# Reshaping a helical minibinder against a Sphingobacterium protein

The target is an antirepressor protein C-terminal domain-containing protein from an unclassified Sphingobacterium, possibly just one domain of it.

Target sequence: MLKEGLTLDFRLAQMLQGAAELGGIVALTEVGQLRPYLSKAEAYRKYGRGVVDNWIAEGIITEKQDTPNCKVRLCRKQLASVAASQNLVQYIASTKNGH

Starting binder, 88 residues: SKIDKIVKKIMKKLSEEQREEIAEYVADNFRDFKVEQIGEVDEEVLEEALDKILELIESPDFSLSDFIKTTTKLTKKIVREARKKKAQ

Co-folded model of the target and the binder:
Amino acid sequence: MLKEGLTLDFRLAQMLQGAAELGGIVALTEVGQLRPYLSKAEAYRKYGRGVVDNWIAEGIITEKQDTPNCKVRLCRKQLASVAASQNLVQYIASTKNGH
Amino acid sequence: SKIDKIVKKIMKKLSEEQREEIAEYVADNFRDFKVEQIGEVDEEVLEEALDKILELIESPDFSLSDFIKTTTKLTKKIVREARKKKAQ
């Protein structure tokens, strides 16, 4: 327990780190350090294909295509926000079921 | 928001020692993230930002939305000051 008993506190720490990263991603995007959009391929590498596809199907991530000839792109800030929210929901569920 | 209220309740249930441990973990990872993403930073500006992050997480009045907004502001300041240094 003492050595391996930190999982719940560690998961909360990871959730808060994710929130701080969201703040960082927003800042870096707004100051031009990061591009505001990702390709689907970039989003799949970062978050997983199944996860991203499910978010699109549920309508919580919007696809952007400026013209019919442009690649479909996904908003970096929107992806980060949804990912942070999902981590929080998963953490809360684990504490509620606290087995 | 509802999420803010839930996180606030969870954070209030923690002991001061638990909040300090979490704060140190988050601050260490924030430092690594900023150095990796920004490169060379002004050490005093970074340390001020880390102190603020520790303060926010250790506070009994923790707010997730305020935390996200504050980390955004702190990151912008770190980038701004790093760019001034490079321009010298």

The site ran along a largely hydrophobic helical stretch of the target, from Leu12 to Val31, and included a second patch around Leu88, Tyr91 and Ile92. The binder covered it with helices 1, 2 and 4. All structures and binding effects here were computed, not measured.

Each mutant was compared with the best design up to that point, the parent sequence, and its changes were carried forward only where stated. Changes always refer to the binder.

## 1. V7L, L14F and Y25S

In the binder, Val7 touched target Met15 and Leu88, loop residue Leu14 grazed target Leu12, and Tyr25 lay against target Phe10 and Ala13. The mutant gave a large predicted loss. No reliable complex emerged, so the cause could not be traced to one change.

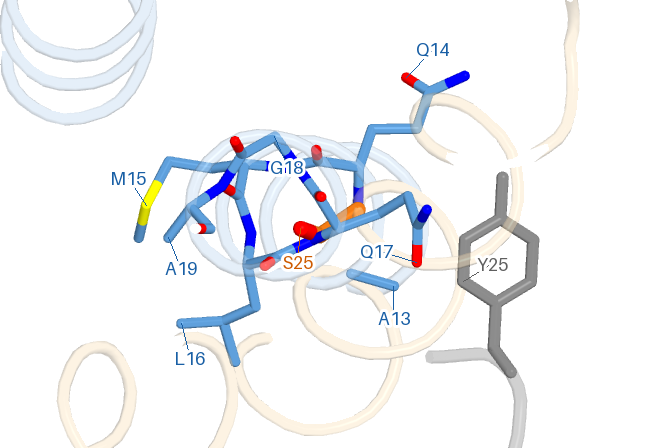
Y25S laid onto the parent's pose near target Ala13 and Gln17, with the old side chain gray, the new one orange and target residues blue. Each close-up shows one of several predicted models, with close polar atoms joined by dashes; a bond that most other predictions lack is treated as absent in the text.

## 2. I10L and I22N

Ile10, in binder helix 1, rested on target Tyr91, while Ile22 in helix 2 met target Leu12 and Ala13. Predicted affinity stayed about level. Leu10 kept its partner, Asn22 retained only target Ala13, and binder Gln37 lost its hydrogen bond to target Gln33. Position 22 apparently tolerated a compact polar residue.

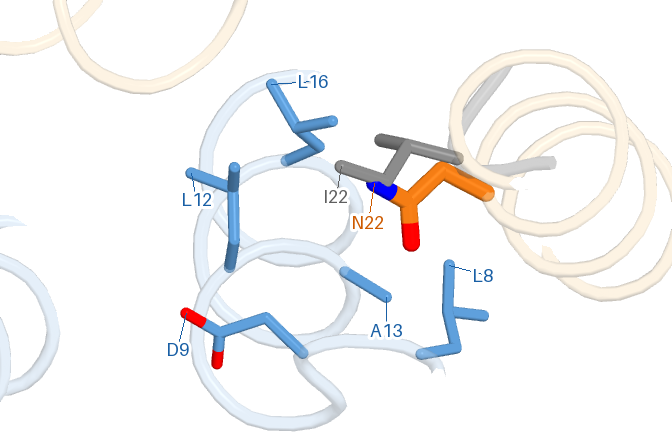
I22N beside target Leu12 and Ala13.

## 3. I22Y and Q37T

Binder Ile22, over target Leu12 and Ala13, became aromatic. Binder Gln37, which touched target Leu28 and made a backbone hydrogen bond with target Gln33, was shortened. Predicted affinity decreased sharply, and the binder's placement became uncertain. Tyrosine may have been too bulky, or the β-branched threonine a poor fit for the helix.

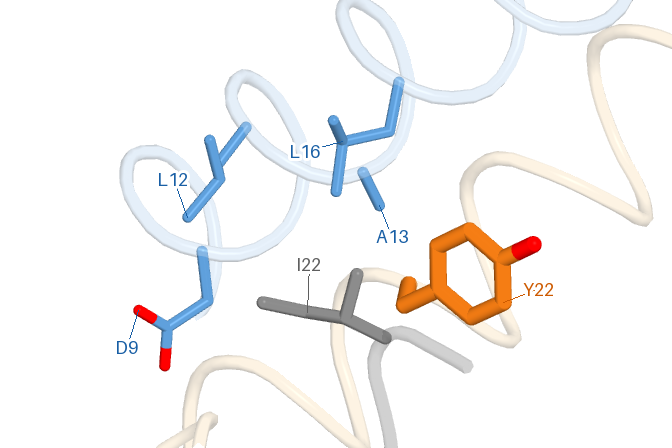
I22Y laid onto the parent's pose near target Leu12 and Ala13.

## 4. I22R, F30E and F33M

Along binder helix 2, Ile22 contacted target Leu12 and Ala13, Phe30 brushed target Ala20, and Phe33 covered target Glu21, Gly24 and Leu28. Replacing all three was computed to be strongly unfavorable, with no dependable binding geometry. Introducing two charges on a mostly nonpolar face probably cost a lot, since charged groups resist shedding water.

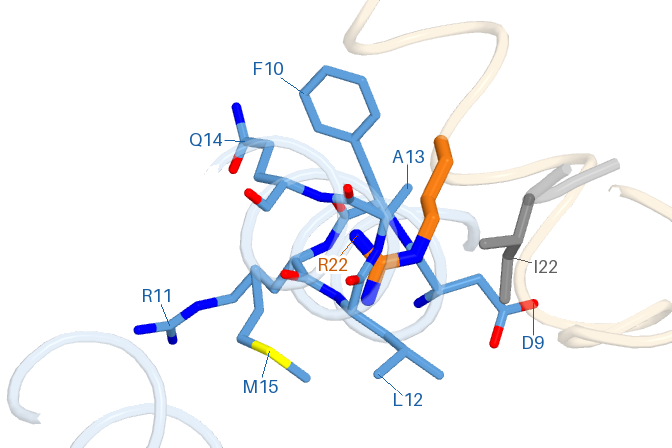
I22R laid onto the parent's pose near target Asp9, Leu12 and Ala13.

## 5. N29Q, T72H and T75H

Binder Asn29 touched target Gln17. In helix 4, Thr72 sat against target Gly23, Val26 and Ala27, hydrogen bonding to the Gly23 backbone, and Thr75 met target Gly24, Ala27 and Leu28. The result was a large predicted loss and no convincing complex. Glycine and alanine let helices approach closely, which likely left little room for two histidine rings.

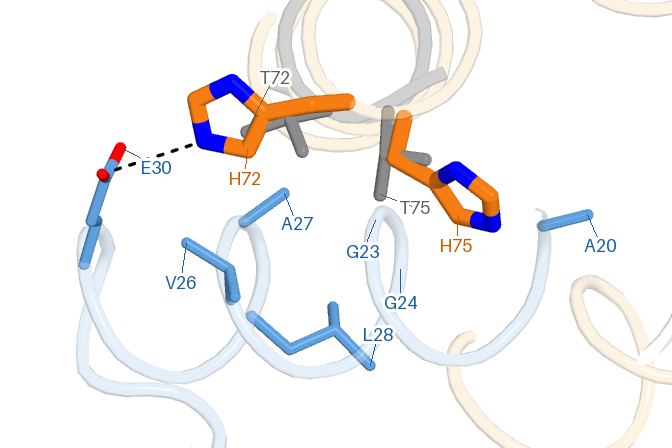
T72H and T75H opposite target Gly23, Gly24 and Ala27.

## 6. V26A and N29K

In binder helix 2, Val26 lay against target Leu16 and Gln17, and Asn29 also touched that glutamine. Predicted affinity fell steeply, and the mutant could not be placed reliably. Trimming the valine may have left a gap over target Leu16, though the added lysine could also have been responsible.

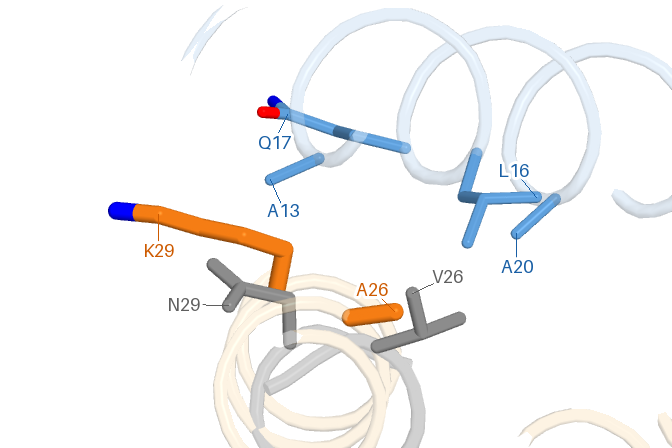
V26A and N29K near target Leu16 and Gln17.

## 7. V7F and I38F

Phenylalanine replaced binder Val7, which met target Met15 and Leu88, and binder Ile38, which met target Leu28. The pair was computed to be unfavorable. Phe7 reached target Leu12, Leu88 and Ile92 but gave up Met15, while Phe38 found no new partner. The rings may have fitted less snugly despite their wider reach.

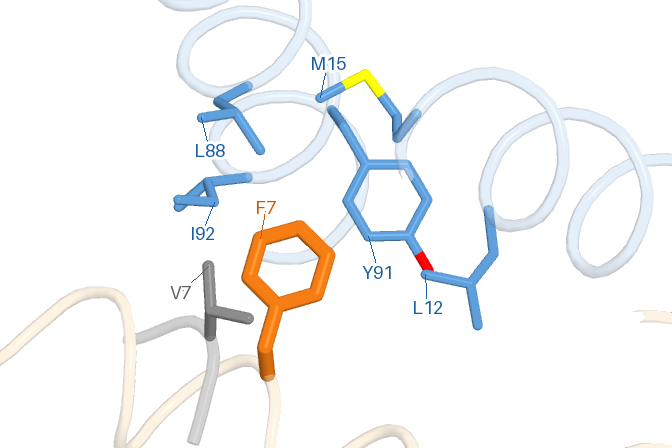
V7F among target Leu12, Met15, Leu88 and Ile92.

## 8. F30W and K76P

Binder Phe30 only skimmed target Ala20. Lys76, in helix 4, touched target Ala27 and formed a salt bridge with target Glu30. A large predicted loss followed, with no trustworthy structure of the complex. Proline was the likelier culprit: it removes the charge and lacks the backbone NH that a helix needs for hydrogen bonding.

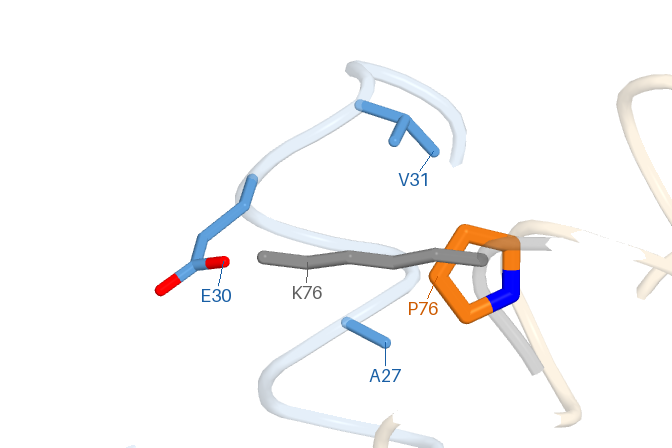
K76P beside target Ala27, Glu30 and Val31.

## 9. I3Y and K86R

Ile3, near the start of binder helix 1, touched target Leu88, while binder Lys86 had no lasting contact with the target. Predicted affinity increased, and this mutant became the parent sequence. Tyr3 spanned target Leu88 and Val89, whereas Arg86 stayed out of contact. Broader coverage of the hydrophobic patch is the likely explanation, although the tyrosine was not tested alone.

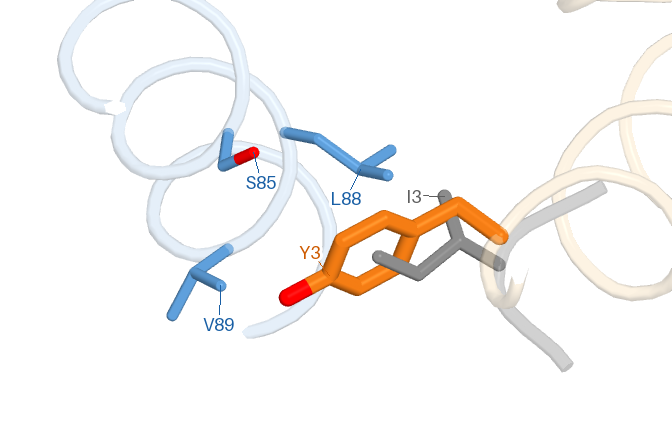
I3Y beside target Ser85, Leu88 and Val89.

## 10. M11K, Q37I and I38L

Binder Met11 lay across target Leu12 and Leu16. Binder Gln37 and Ile38 both touched target Leu28, with Gln37 also hydrogen bonded to target Gln33. These changes were computed to be highly unfavorable and left the binding mode unresolved. A lysine charge between two leucines was a plausible cause, but the other changes may have contributed.

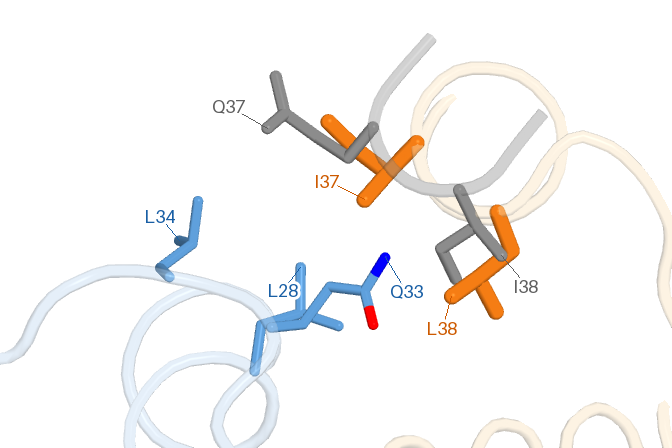
Q37I and I38L near target Leu28, Gln33 and Leu34.

## 11. Y25S and T72V

In the current parent sequence, binder Tyr25 contacted target Leu8, Phe10, Ala13 and Gln14. Binder Thr72 hydrogen bonded to the backbone of target Gly23 and touched Val26 and Ala27 beside it. The pair produced a predicted gain and was carried forward.

Ser25 formed a hydrogen bond with target Gln17. Val72 gave up threonine's hydrogen bond but kept all three neighbors, and its extra methyl group may have suited that nonpolar surface. Elsewhere, binder Leu64 gained contact with target Leu88, and binder Ile10 lost contact with target Leu12. Y25S had also appeared in mutant 1, which shifts suspicion there toward V7L and L14F.

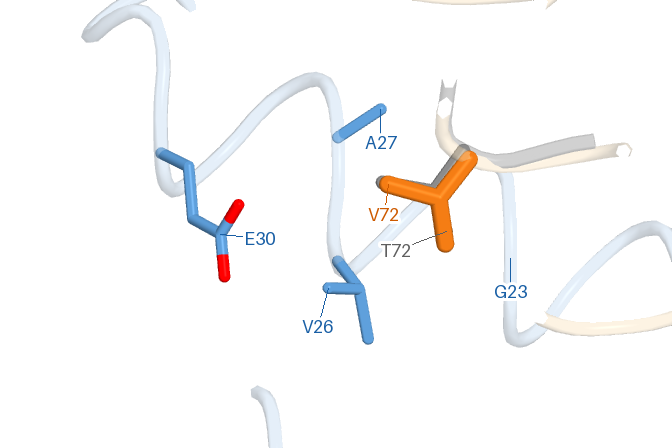
T72V against target Gly23, Val26 and Ala27.

## 12. N29A and K73L

Binder Asn29 rested against target Gln17, and Lys73 in helix 4 made no regular contact with the target. The computed effect was essentially neutral. Ala29 still reached the glutamine and Leu73 found no partner, suggesting that the asparagine's amide was dispensable.

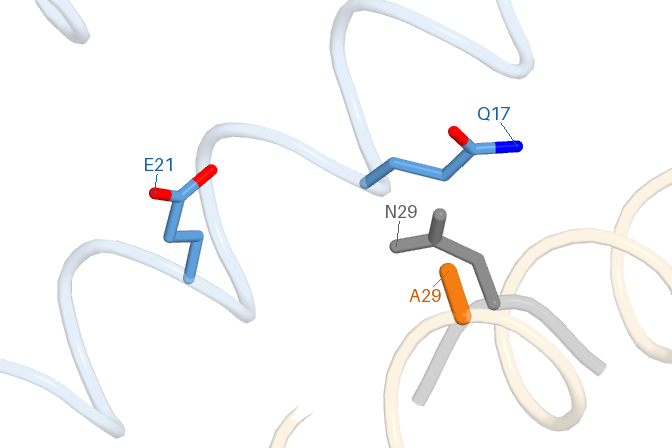
N29A near target Gln17 and Glu21.

## 13. F30Y and L64D

Binder Phe30 lightly touched target Ala20, and Leu64 in helix 4 met target Leu88. Predicted affinity dropped a long way, and no credible complex was found. Aspartate probably mattered more than the added hydroxyl, because it replaced a leucine-to-leucine contact with a charge facing a nonpolar surface.

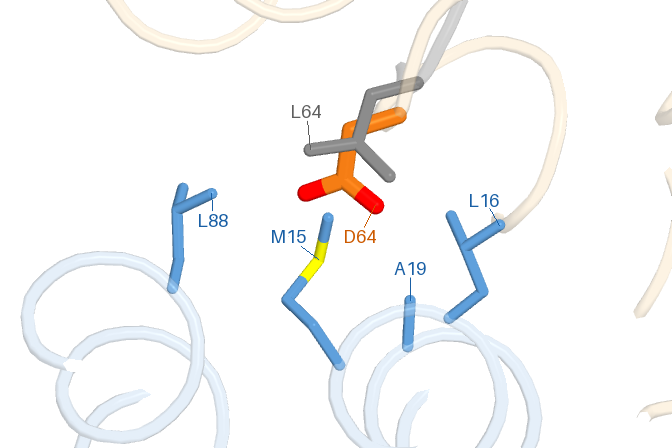
L64D laid onto the parent's pose near target Met15, Ala19 and Leu88.

## 14. N29A, K34L and D51N

In binder helix 2, Asn29 touched target Gln17 and Lys34 grazed target Gly24. Asp51, in helix 3, had no consistent target contact. The combination was computed to be favorable and became the new parent sequence.

Ala29 kept its contact, while neither Leu34 nor Asn51 engaged the target steadily. Binder Phe30 and Phe33, however, settled against target Ala20 and Leu28, respectively. Alanine and leucine favor helices, so the benefit may have come indirectly through helix 2. N29A had been part of neutral mutant 12, so it cannot simply take the credit.

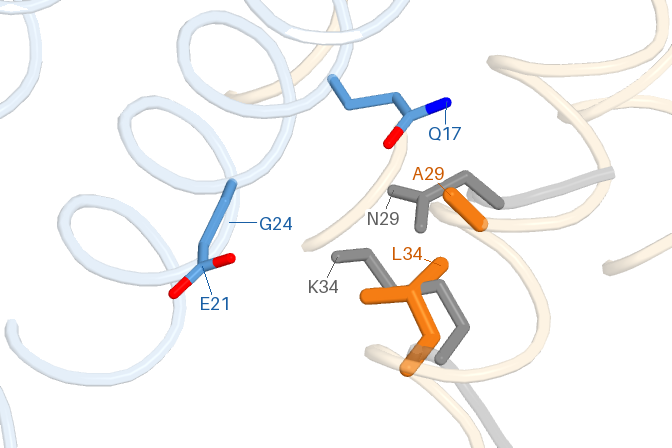
N29A and K34L near target Gln17, Glu21 and Gly24.

## 15. I6P and V72T

Ile6, in binder helix 1, touched target Ile92, and binder Val72 covered target Gly23, Val26 and Ala27. Predicted affinity decreased. Pro6 scarcely reached its partner, and Thr72 regained the backbone hydrogen bond but lost target Val26. Binder Leu64 also left target Leu88, while binder Leu14 moved against target Leu12. Both a disturbed helix 1 and poorer packing at position 72 could explain the result.

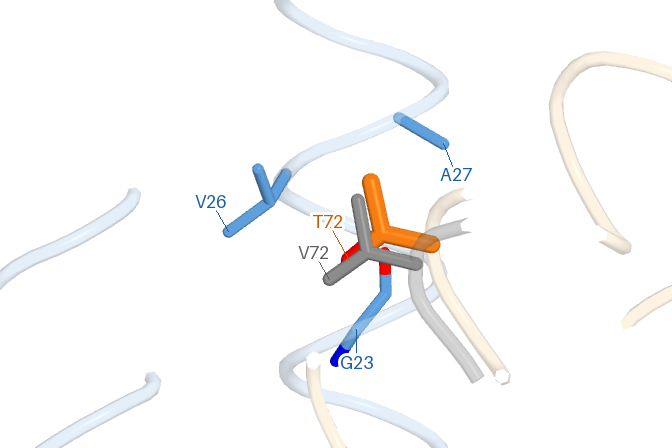
V72T against target Gly23, Val26 and Ala27.

## 16. E21K and A29S

Binder Glu21 sat near target Asp9, a pairing of like charges, and binder Ala29 touched target Gln17. There was no clear predicted gain or loss. Lys21 merely brushed target Leu8 and formed no salt bridge, while Ser29 kept its contact. Water may already have screened much of the repulsion.

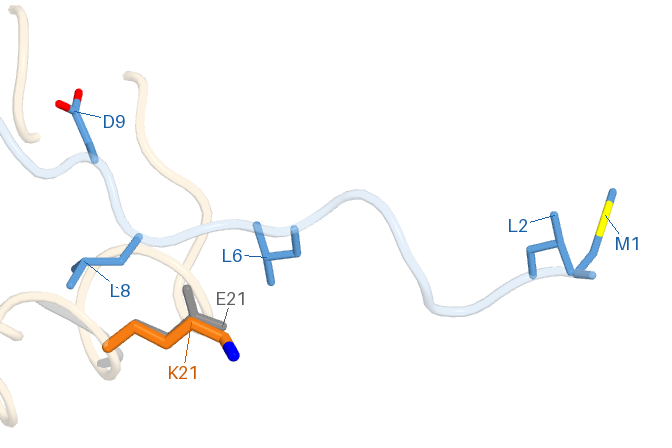
E21K near target Leu8 and Asp9.

## 17. M11F, V26L and F67L

Binder Met11 met target Leu12 and Leu16, Val26 met target Leu16 and Gln17, and Phe67 covered target Ala19 and Ala20. These hydrophobic swaps gave a predicted loss. Phe11 and Leu26 kept the same partners, but Leu67 left the alanines for target Leu16, and binder Leu64 picked up target Met15. Shape evidently mattered, perhaps because a flat ring covers two alanines better than leucine does.

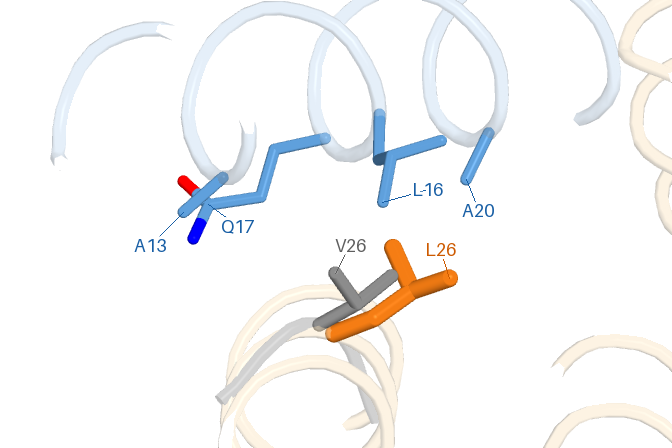
V26L beside target Leu16 and Gln17.

## 18. L14T, F30L and R83L

Binder Leu14 skimmed target Leu12, Phe30 rested on target Ala20, and Arg83 hydrogen bonded to target Gln33 and the backbone of target Val31. Predicted affinity was little changed. Thr14 and Leu30 kept similar contacts, but Leu83 lost both hydrogen bonds, and binder Gln37 lost its own. New contacts may have compensated: binder Ile10 reached target Leu12, and binder Gln18 touched target Leu8 and hydrogen bonded to the backbone of target Thr7.

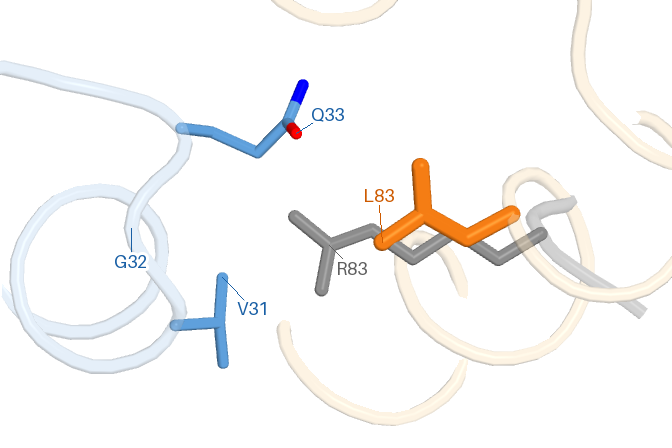
R83L near target Val31, Gly32 and Gln33.

## The best design

Mutant 14 was the best overall, carrying I3Y, Y25S, N29A, K34L, D51N, T72V and K86R. Its interface was modelled with confidence, and its predicted affinity was far above that of the starting binder.

Final sequence: SKYDKIVKKIMKKLSEEQREEIAESVADAFRDFLVEQIGEVDEEVLEEALNKILELIESPDFSLSDFIKTTVKLTKKIVREARKKRAQ

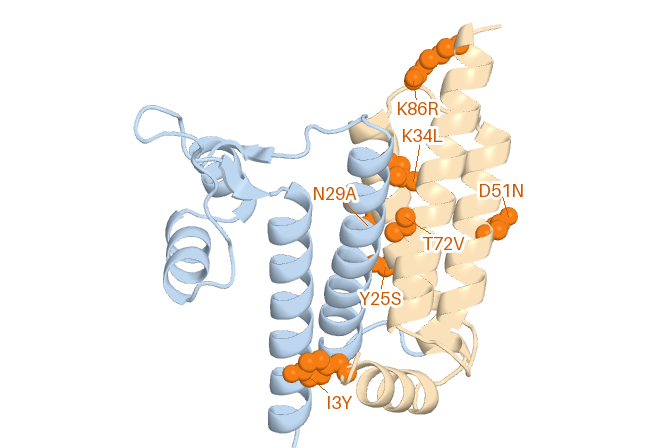
The final complex, with the target pale blue, the binder pale orange and side chains that differ from the start as orange spheres.

## What this target wants

The predictions favor a close-fitting, mostly hydrophobic face, although changes were always made in groups and single-residue preferences remain inferences. Over the target's Leu88 to Ile92 patch, they favor an aromatic at binder position 3, supported by aliphatic Ile6, Ile10 and Leu64. Binder Val7, Met11 and Val26 suit the surface around target Leu12, Met15 and Leu16. The rings of binder Phe67 and Phe33 cover target Ala19 and Ala20, and Gly24 and Leu28, respectively.

Opposite target Gly23, Gly24 and Ala27, compact side chains such as binder Val72 and Thr75 are preferred. Small residues at binder positions 25 and 29 suit target Gln17, with Ser25 supplying a hydrogen bond. Binder Lys76 pairs with target Glu30, while the hydrogen bonds from binder Gln37 and Arg83 appeared more negotiable.

The predictions argue against charges on the hydrophobic face, as at binder positions 11 and 64, prolines within the contacting helices, and extra bulk at positions 7, 22, 72 and 75.